# A minibinder for a strand edge of DNA-3-methyladenine glycosylase

This site on DNA-3-methyladenine glycosylase from Microbacterium posed a mixed chemical problem. A strand offered backbone hydrogen bonds, but its acidic side chains lay close to arginines and a hydrophobic patch, so a binder had to accommodate charged and greasy surfaces together. All structures and outcomes here came from computational prediction, not from measurement.

Target sequence: MTGLVPATREALGGLPVEVAPLLLGAELRATVDGDTVAVRITEVEAYHGRGTGPVPDPGSHARMGYTRRNATMWGEAGHLYVYLSHGIHSCVNVVCGPEGSAGGVLLRAGEVVEGTDAAFRRRVAARTPRDLARGPGRLGDALGLRHARHDGIDAVTGEARDGAVARLLLREEPV

Starting binder, 81 residues: MDFVIRFSREDGRIVLRLDDDDDDDDDDEREFFEELRELLRGYREGYNELADGGDEEAIRKAYKKYIKKLIEIVRRYRRRR

The two are predicted to dock like this:
């Protein structure tokens, strides 16, 4: 109806550099504690690290290898890896690539297209709609996604996690 | 060490930026990053020329062409590792 389709594991199973173009213009829709906010993604970062295997290590989080804190990053594509930046900002990453590859795409910025009032309540410092989700911490805050509660949420199936549901919707015709 | 490619939508165009915080390591890695930087530089320069002409379809085709080349470079590097 909006030219968007549910993301599949297959679409998200490629290298970060292959998945990132699919996420431009895509929407991440989250319902958290009864409030729905949808963000159209406008800026992403495809993380590739220098690893010991055939797949580049996707950044500093995976350099320490598997830990309890970054377990989501090593899992199945399409889960959201939500982590704290500077101890206060929940940054949202889409896990991509084969399970165990620790590939990811950071959602750095977007435009709120649904749930603007809820987004403003969460983003008290925002002055205009343009300020709601333009920045990785801002995007996570606008969606209401928190590291402690929602890390690992499955954005492909929409399976609920700690009172939240998230769905990633890709453009039918990529940009 | 690691590298990040940022995809941004700016003024109706898609901007690609490489962020590589290492300048080290082996010859294969150095060659890979040089190839990436060359590709992205060519994209930026070619995009600016097309944008002056205002042909949106040509801009979109160039973007798609460069994305394919970008993916190929990364896949080739992956195969050698």
């Amino acid at each position: 109806m909006t030219g968007l389709v549910p993301a599949t594991r297959e679409a998200l199973g490629g290298l970060p550099v292959e998945v990132a173009p699919l996420l431009l213009g895509a929407e991440l829709r989250a319902t958290v504690d009864g409030d729905t906010v949808a963000v159209r993604i406008t800026e992403v970062e495809a993380y590739h690290g220098r690893g010991t295997g055939p797949v580049p290590d996707p950044g500093s989080h995976a350099r320490m290898g598997y830990t309890r804190r970054n377990a989501t990053m090593w899992g199945e594509a399409g889960h959201l890896y939500v982590y704290l930046s500077h101890g206060i900002h929940s940054c949202v990453n889409v896990v991509c690539g084969p399970e165990g590859s620790a590939g990811g795409v950071l959602l750095r910025a977007g435009e709120v297209v649904e749930g603007t009032d809820a987004a403003f309540r969460r983003r008290v410092a925002a002055r205009t709609p343009r300020d709601l989700a333009r920045g990785p911490g801002r995007l996570g805050d606008a969606l209401g996604l928190r590291h402690a509660r929602h890390d690992g949420i499955d954005a492909v199936t929409g399976e609920a996690r700690d009172g939240a549901v998230a769905r990633l919707l890709l453009r039918e015709e990529p940009v | 060490m690691d590298f990040v490619i940022r995809f941004s939508r700016e003024d109706g165009r898609i901007v690609l930026r490489l962020d590589d915080d290492d300048d080290d390591d082996d010859d294969d890695e150095r060659e890979f990053f040089e190839e990436l930087r060359e590709l992205l530089r060519g994209y930026r320069e070619g995009y600016n020329e097309l944008a002056d002409g205002g042909d949106e379809e040509a801009i979109r085709k160039a973007y798609k062409k460069y994305i394919k080349k970008l993916i190929e470079i990364v896949r080739r590097y992956r195969r050698r590792r």

The binder's first strand paired with the target backbone at T42, V44, A46 and H48, while its second helix lay against target L15, V17, E18 and V175. Each mutant carried several binder mutations and was compared with the current lead, initially this starting design.

## The first strand and the helix beside it

Mutant 1 combined F3L, I5V and R75F. Binder F3 and I5 had made backbone hydrogen bonds to target H48 and A46, and R75 a salt bridge to target E18. It scored below the starting design. No reliable pose emerged, though smaller strand side chains and the loss of a charge pair were both plausible costs.

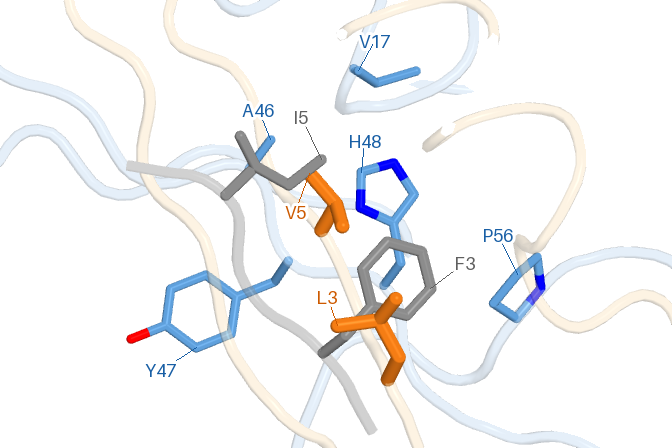
F3L and I5V overlaid on the lead's pose near target A46, Y47 and H48, with old side chains gray, new ones orange and target residues blue. The close-ups each come from a single predicted structure, whose polar contacts are dashed; only those that persist from model to model count as bonds in the text.

Mutant 2 carried F3R, R6K and D25E. F3 had rested on target H48, R6 had paired with target E45 close to the like-charged R108, and loop residue D25 had no stable partner. This set scored below the current lead and could not be placed with confidence. The shorter lysine may have reached E45 less easily, or arginine may have replaced the ring poorly.

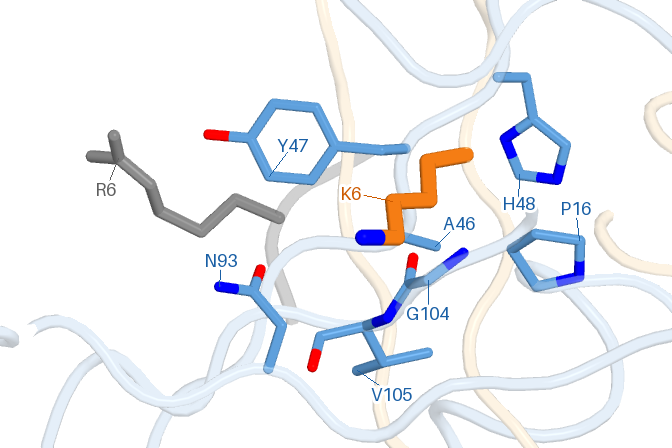
R6K overlaid on the lead's pose, with target A46, Y47 and H48.

Mutant 3 introduced F7L, R78Q and R81E. F7 had nestled among target A20, P21, L24 and V44, while R78 touched target L15 and R81 sat near target R50. The result scored below the current lead. Its binding geometry was uncertain, but leucine may have covered the hydrophobic patch less fully, outweighing any relief of repulsion at R50.

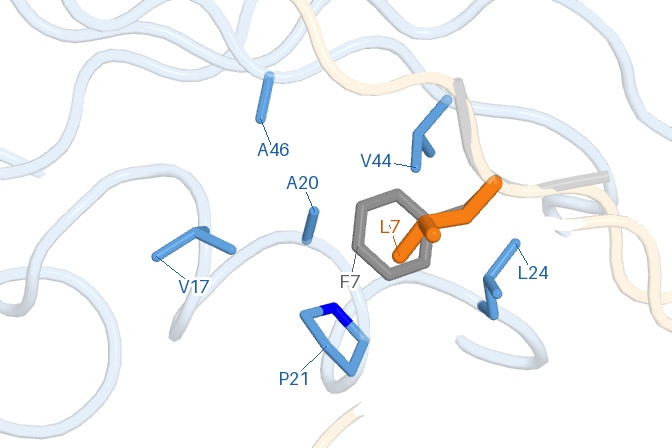
F7L among target A20, P21, L24 and V44.

In mutant 4, F7Y changed that same ring, alongside D2M and Y77W. D2 had lain against target G49, and Y77 had no persistent contact. The mutant scored below the current lead, with no dependable pose. A hydroxyl could have been costly to bury among nonpolar side chains, although its effect was not isolated.

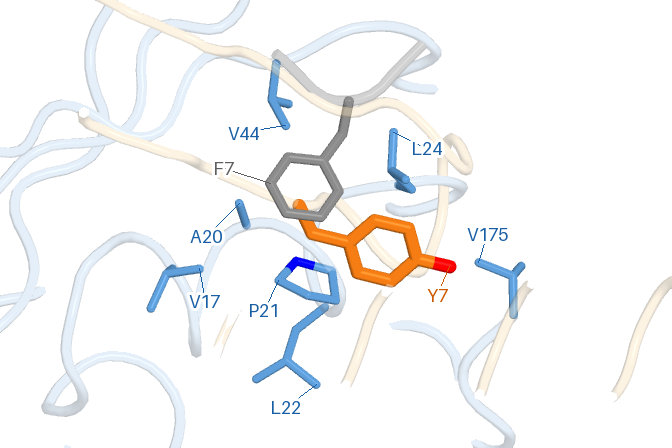
F7Y superposed on the lead's pose near target A20, P21, L24 and V44.

Mutant 5 made D2S, R75F and R78M, at residues that had met target G49, E18 and L15, respectively. It scored below the current lead, and its new contacts could not be assigned. Phenylalanine could not replace the salt bridge to E18, a possible liability shared with mutant 1.

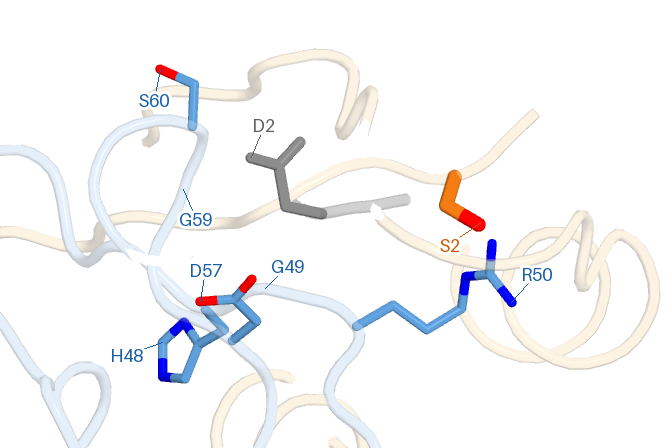
D2S overlaid on the lead's pose beside target H48, G49 and R50.

Mutant 6 brought together F3R, S8T and R9E. F3 had contacted target H48, S8 had hydrogen-bonded to target E43, and the R9 backbone had paired with target T42. The combination scored below the current lead. Its placement was unresolved; possibly the new glutamate lay too near the acidic strand, or position 3 missed its ring.

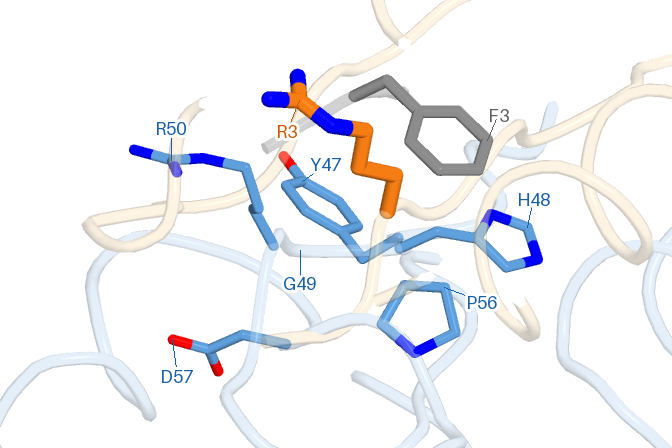
F3R superposed on the lead's pose near target Y47, H48 and R50.

Mutant 7 consisted of M1L, F7Y and Y77R. M1 had only grazed target R50, and Y77 lacked a steady partner, whereas F7 occupied the hydrophobic patch. It scored below the current lead and gave no trustworthy pose. Since the other positions were peripheral, suspicion again fell on the added hydroxyl.

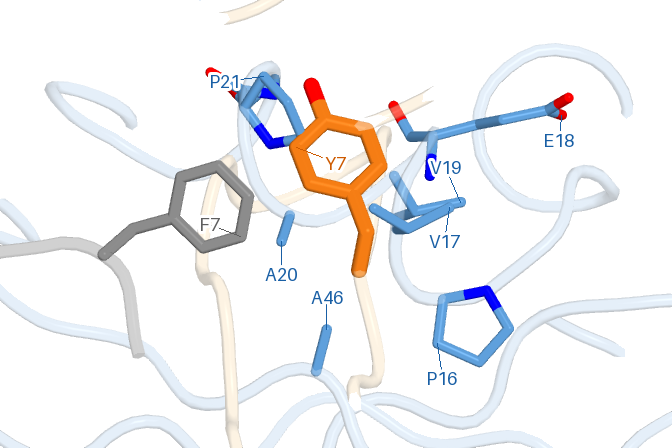
F7Y overlaid on the lead's pose with target V17, A20 and P21.

Mutant 8 joined F7D, at the hydrophobic patch, to I67V and Y77W in the second helix. I67 had brushed target P21, and Y77 had made no lasting contact. This mutant scored below the current lead. No clear binding mode appeared, and placing a carboxylate against nonpolar residues seemed the likeliest penalty.

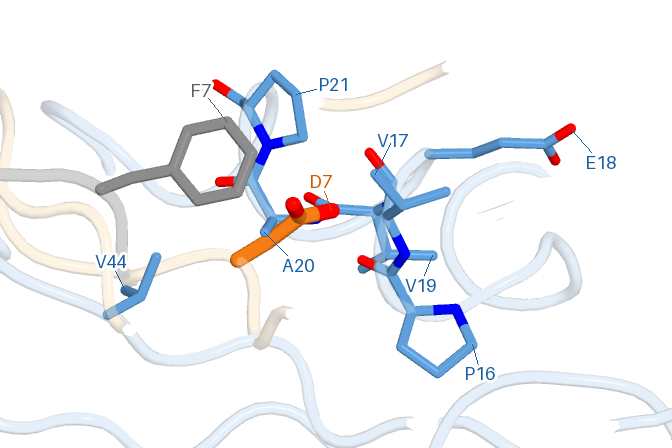
F7D superposed on the lead's pose near target V17, A20, P21 and V44.

Mutant 9 altered only the first strand, with F3H, F7M and S8A. The old side chains had met target H48, the hydrophobic patch and target E43. It scored below the current lead, without a settled pose. Giving up both phenyl rings and a hydroxyl probably left the strand with less support.

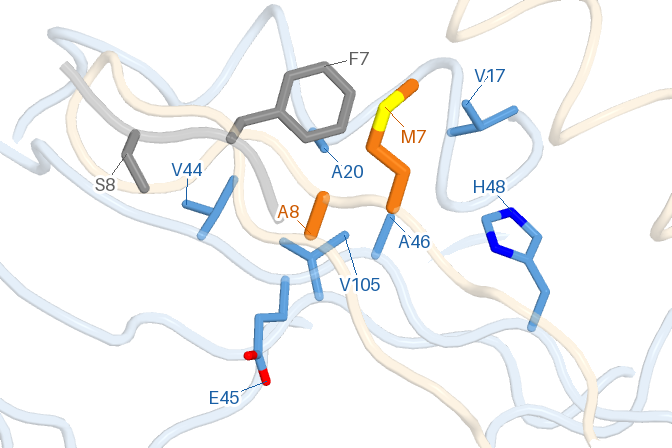
F7M and S8A overlaid on the lead's pose with target A20, V44 and E45.

## The helical face and the strand's flanks

Mutant 10 changed the binder's helices through Y47R, K64R and R78Y. Binder Y47 had no regular contact, K64 had skimmed target V175, and R78 had leaned on target L15. It scored above the starting design and became the current lead, with all three mutations carried forward.

Y78 kept the L15 contact, reached target H48 and R50, and made a backbone hydrogen bond to R50. Binder I67 settled against target P21, while R64 only grazed target P174 and V175, and R47 found no partner. An uncharged ring may have suited the surroundings of R50 better than arginine did. Glutamine and methionine had also removed that charge, but alongside mutations at F7 or R75 that could have masked a benefit.

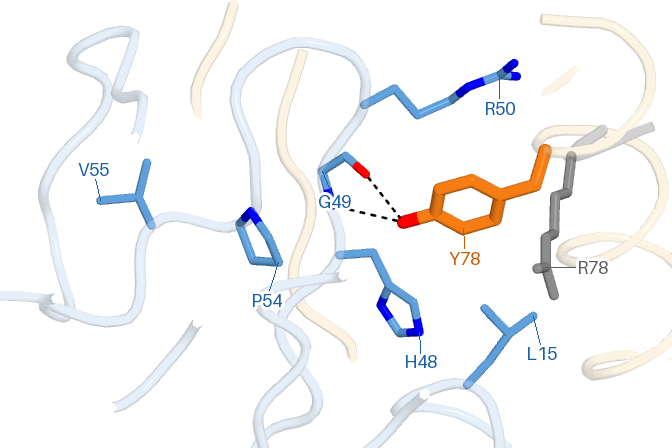
R78Y beside target L15, H48, G49 and R50.

Mutant 11 applied F7I, L70K and Y78H. F7 had covered the hydrophobic patch, L70 had touched target V17, and Y78 had spanned target L15, H48 and R50. It scored far below the current lead, and no credible pose remained. A branched side chain at position 7 and a charge against V17 could each have disrupted nonpolar packing.

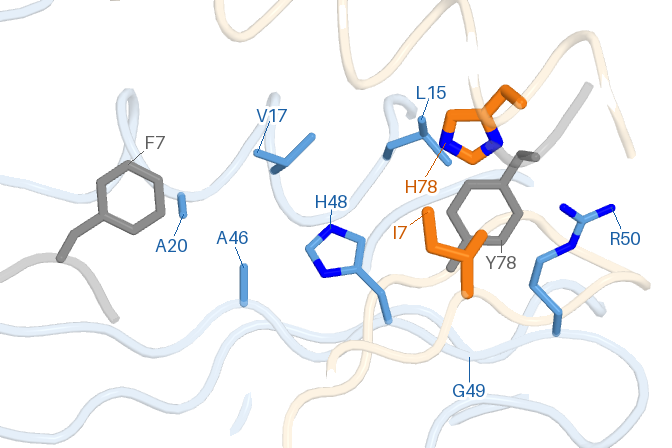
F7I and Y78H overlaid on the lead's pose near target L15, V17, A20 and H48.

Mutant 12 contained F3Y, R9V and E34R. F3 and R9 had formed backbone hydrogen bonds with target H48 and T42, while E34, in the first helix, had no stable contact. The mutant scored below the current lead.

Y3 lay against H48 and hydrogen-bonded to it, but their backbone pairing was gone. V9 retained its bond to T42 and added contact with target L24. Fraying at the strand's end or an indirect effect of the charge reversal at position 34 might have been responsible, and no single mutation could be blamed.

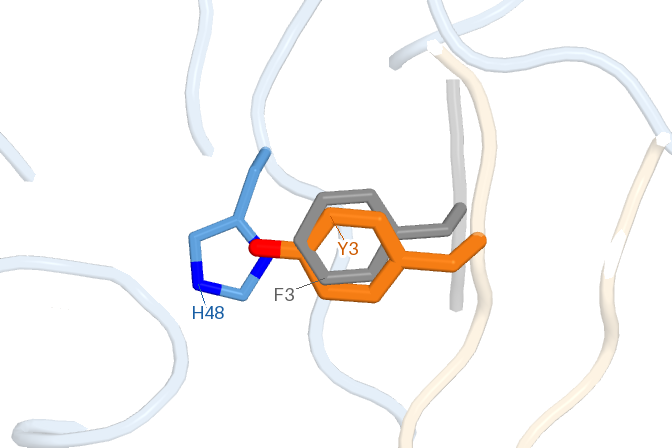
F3Y next to target H48.

Mutant 13 comprised S8N, I14V and L70Y. S8 had touched target E43, second-strand I14 had met target L24, and L70 had rested on target V17. This set scored far below the current lead. With no reliable placement, the cause stayed open: tyrosine might have crowded V17, or the other mutations might have unsettled the strands.

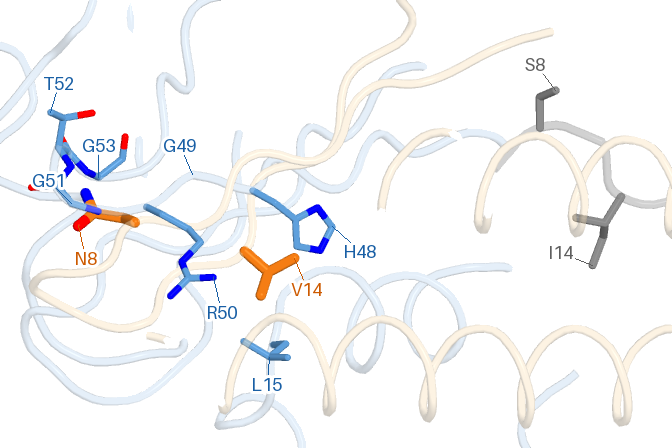
I14V and S8N superposed on the lead's pose, with target L15, H48 and R50.

In mutant 14, the mutations were D21E, I71S and Y78H. Loop residue D21 had no consistent partner, I71 had lain across target V17 and E18, and Y78 had met target L15, H48 and R50. It scored far below the current lead and lacked a convincing pose. Serine probably removed useful hydrophobic surface from the helix, although histidine at position 78, shared with mutant 11, may have contributed.

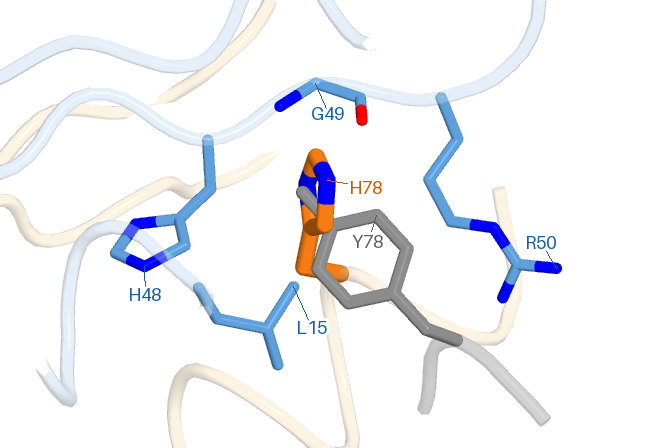
Y78H overlaid on the lead's pose beside target L15, H48 and R50.

Mutant 15 combined F7L, R9K and R81Y. F7 had sat in the hydrophobic patch, R9 had paired with target T42, and R81 had made a backbone hydrogen bond to target R50 despite their like charges. The result scored far below the current lead. Its contacts were indeterminate, but the loss fitted a preference for phenylalanine at position 7.

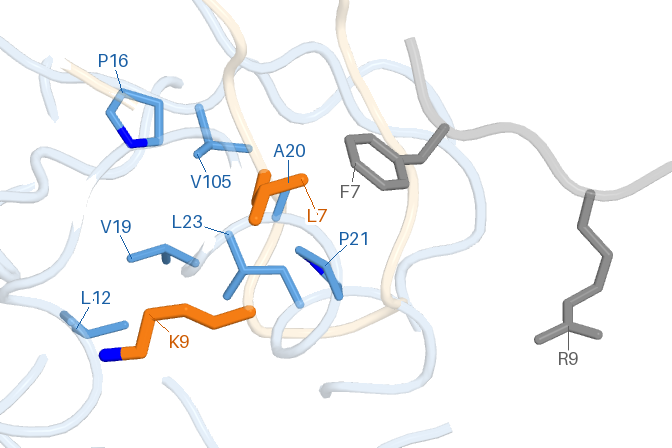
F7L and R9K superposed on the lead's pose near target V19, A20 and P21.

## The two strands and their surroundings

Mutant 16 carried I14L, D21E and Y78E. I14 had contacted target L24, D21 had no steady partner, and Y78 had lain along target L15, H48 and R50. It scored about level with the current lead, and its mutations were not kept.

L14 touched target V175 instead of L24. E78 stayed against L15 and hydrogen-bonded to H48, while binder D2 gained a hydrogen bond to target T52. These polar contacts may have compensated for the lost ring, so position 78 apparently did not have to be aromatic. D21E also now looked an unlikely cause of mutant 14's decline.

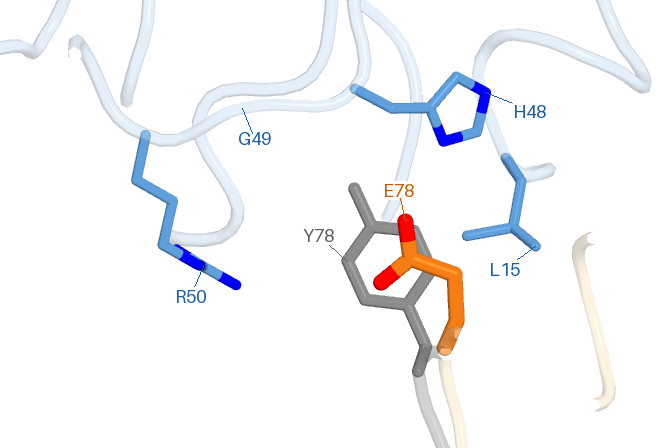
Y78E with target L15, H48, G49 and R50.

Mutant 17 introduced V4T, R9V and R13T. V4 had rested against target E45 and Y47, R9 had bonded to the backbone of target T42, and second-strand R13 had no lasting contact. This mutant scored far above the current lead and replaced it, so all three mutations were retained.

T4 preserved valine's contacts and added a hydrogen bond to E45. V9 kept the backbone bond and also nestled against T42. Elsewhere, binder S8 regained its hydrogen bond to target E43, and I67 lost its contact with target P21. Threonine plausibly suited this acidic surface by offering a hydroxyl on a valine-like frame. All three new residues were also beta-branched, which may have steadied the strands. The credit could not be divided, particularly as R9V had also appeared in the lower-scoring mutant 12.

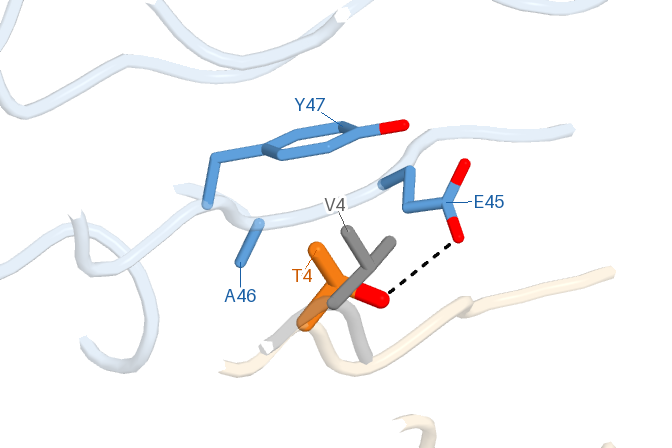
V4T beside target E45, A46 and Y47.

Mutant 18 made F3Y, D20E and Y63F. F3 had paired with and leaned on target H48, loop residue D20 had no regular partner, and Y63 had touched target V175. It scored above the current lead, and its mutations were adopted.

Y3 added a hydrogen bond to H48 and, unlike in mutant 12, kept the backbone pairing. F63 lay against target L24, as did V9, while E20 remained unengaged. Binder E10 gained a hydrogen bond to target T42. F7 exchanged target L24 for V17, I14 left L24, and Y78 left H48. The extra hydrogen bonds and a more nonpolar partner for L24 may have helped, with the value of Y3 apparently depending on its context.

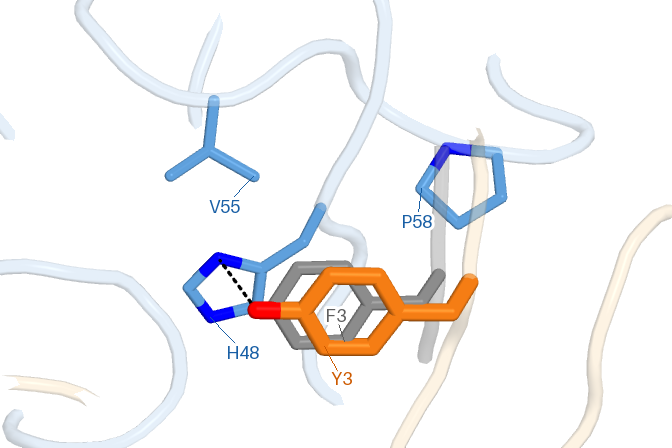
F3Y with target H48, V55 and P58.

## The whole interface

Mutant 18 was the best design overall and scored far above the start. It carried F3Y, V4T, R9V, R13T, D20E, Y47R, Y63F, K64R and R78Y.

Final sequence: MDYTIRFSVEDGTIVLRLDEDDDDDDDDEREFFEELRELLRGYREGRNELADGGDEEAIRKAFRKYIKKLIEIVRRYYRRR

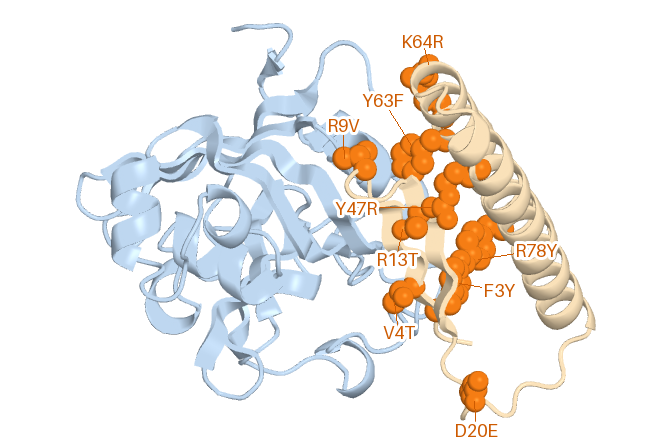
The final complex, with the target pale blue, the binder pale orange and side chains that differ from the start as orange spheres.

The predictions favored a binder whose backbone at positions 3, 5, 7 and 9 paired with target H48, A46, V44 and T42. Along that strand, they favored an aromatic ring at 3, phenylalanine at 7 for the hydrophobic patch and, in the best combination, valine at 9. The intervening side chains were polar: binder T4 and S8 offered hydroxyls to target E45 and E43, R6 formed a salt bridge with E45, and E10 formed another with target R134.

On the second helix, the favored pattern placed hydrophobic F63, I67, L70, I71 and V74 against target L24, P21 and V17, with binder R75 opposite target E18. Position 78, beside target L15, accommodated tyrosine or glutamate.

Because mutations always came in groups, the warnings remained inferences. Predicted binding was poorer in mutants that replaced F7, put lysine or tyrosine at 70 or serine at 71, removed the R75 charge, or lost backbone pairing with target H48.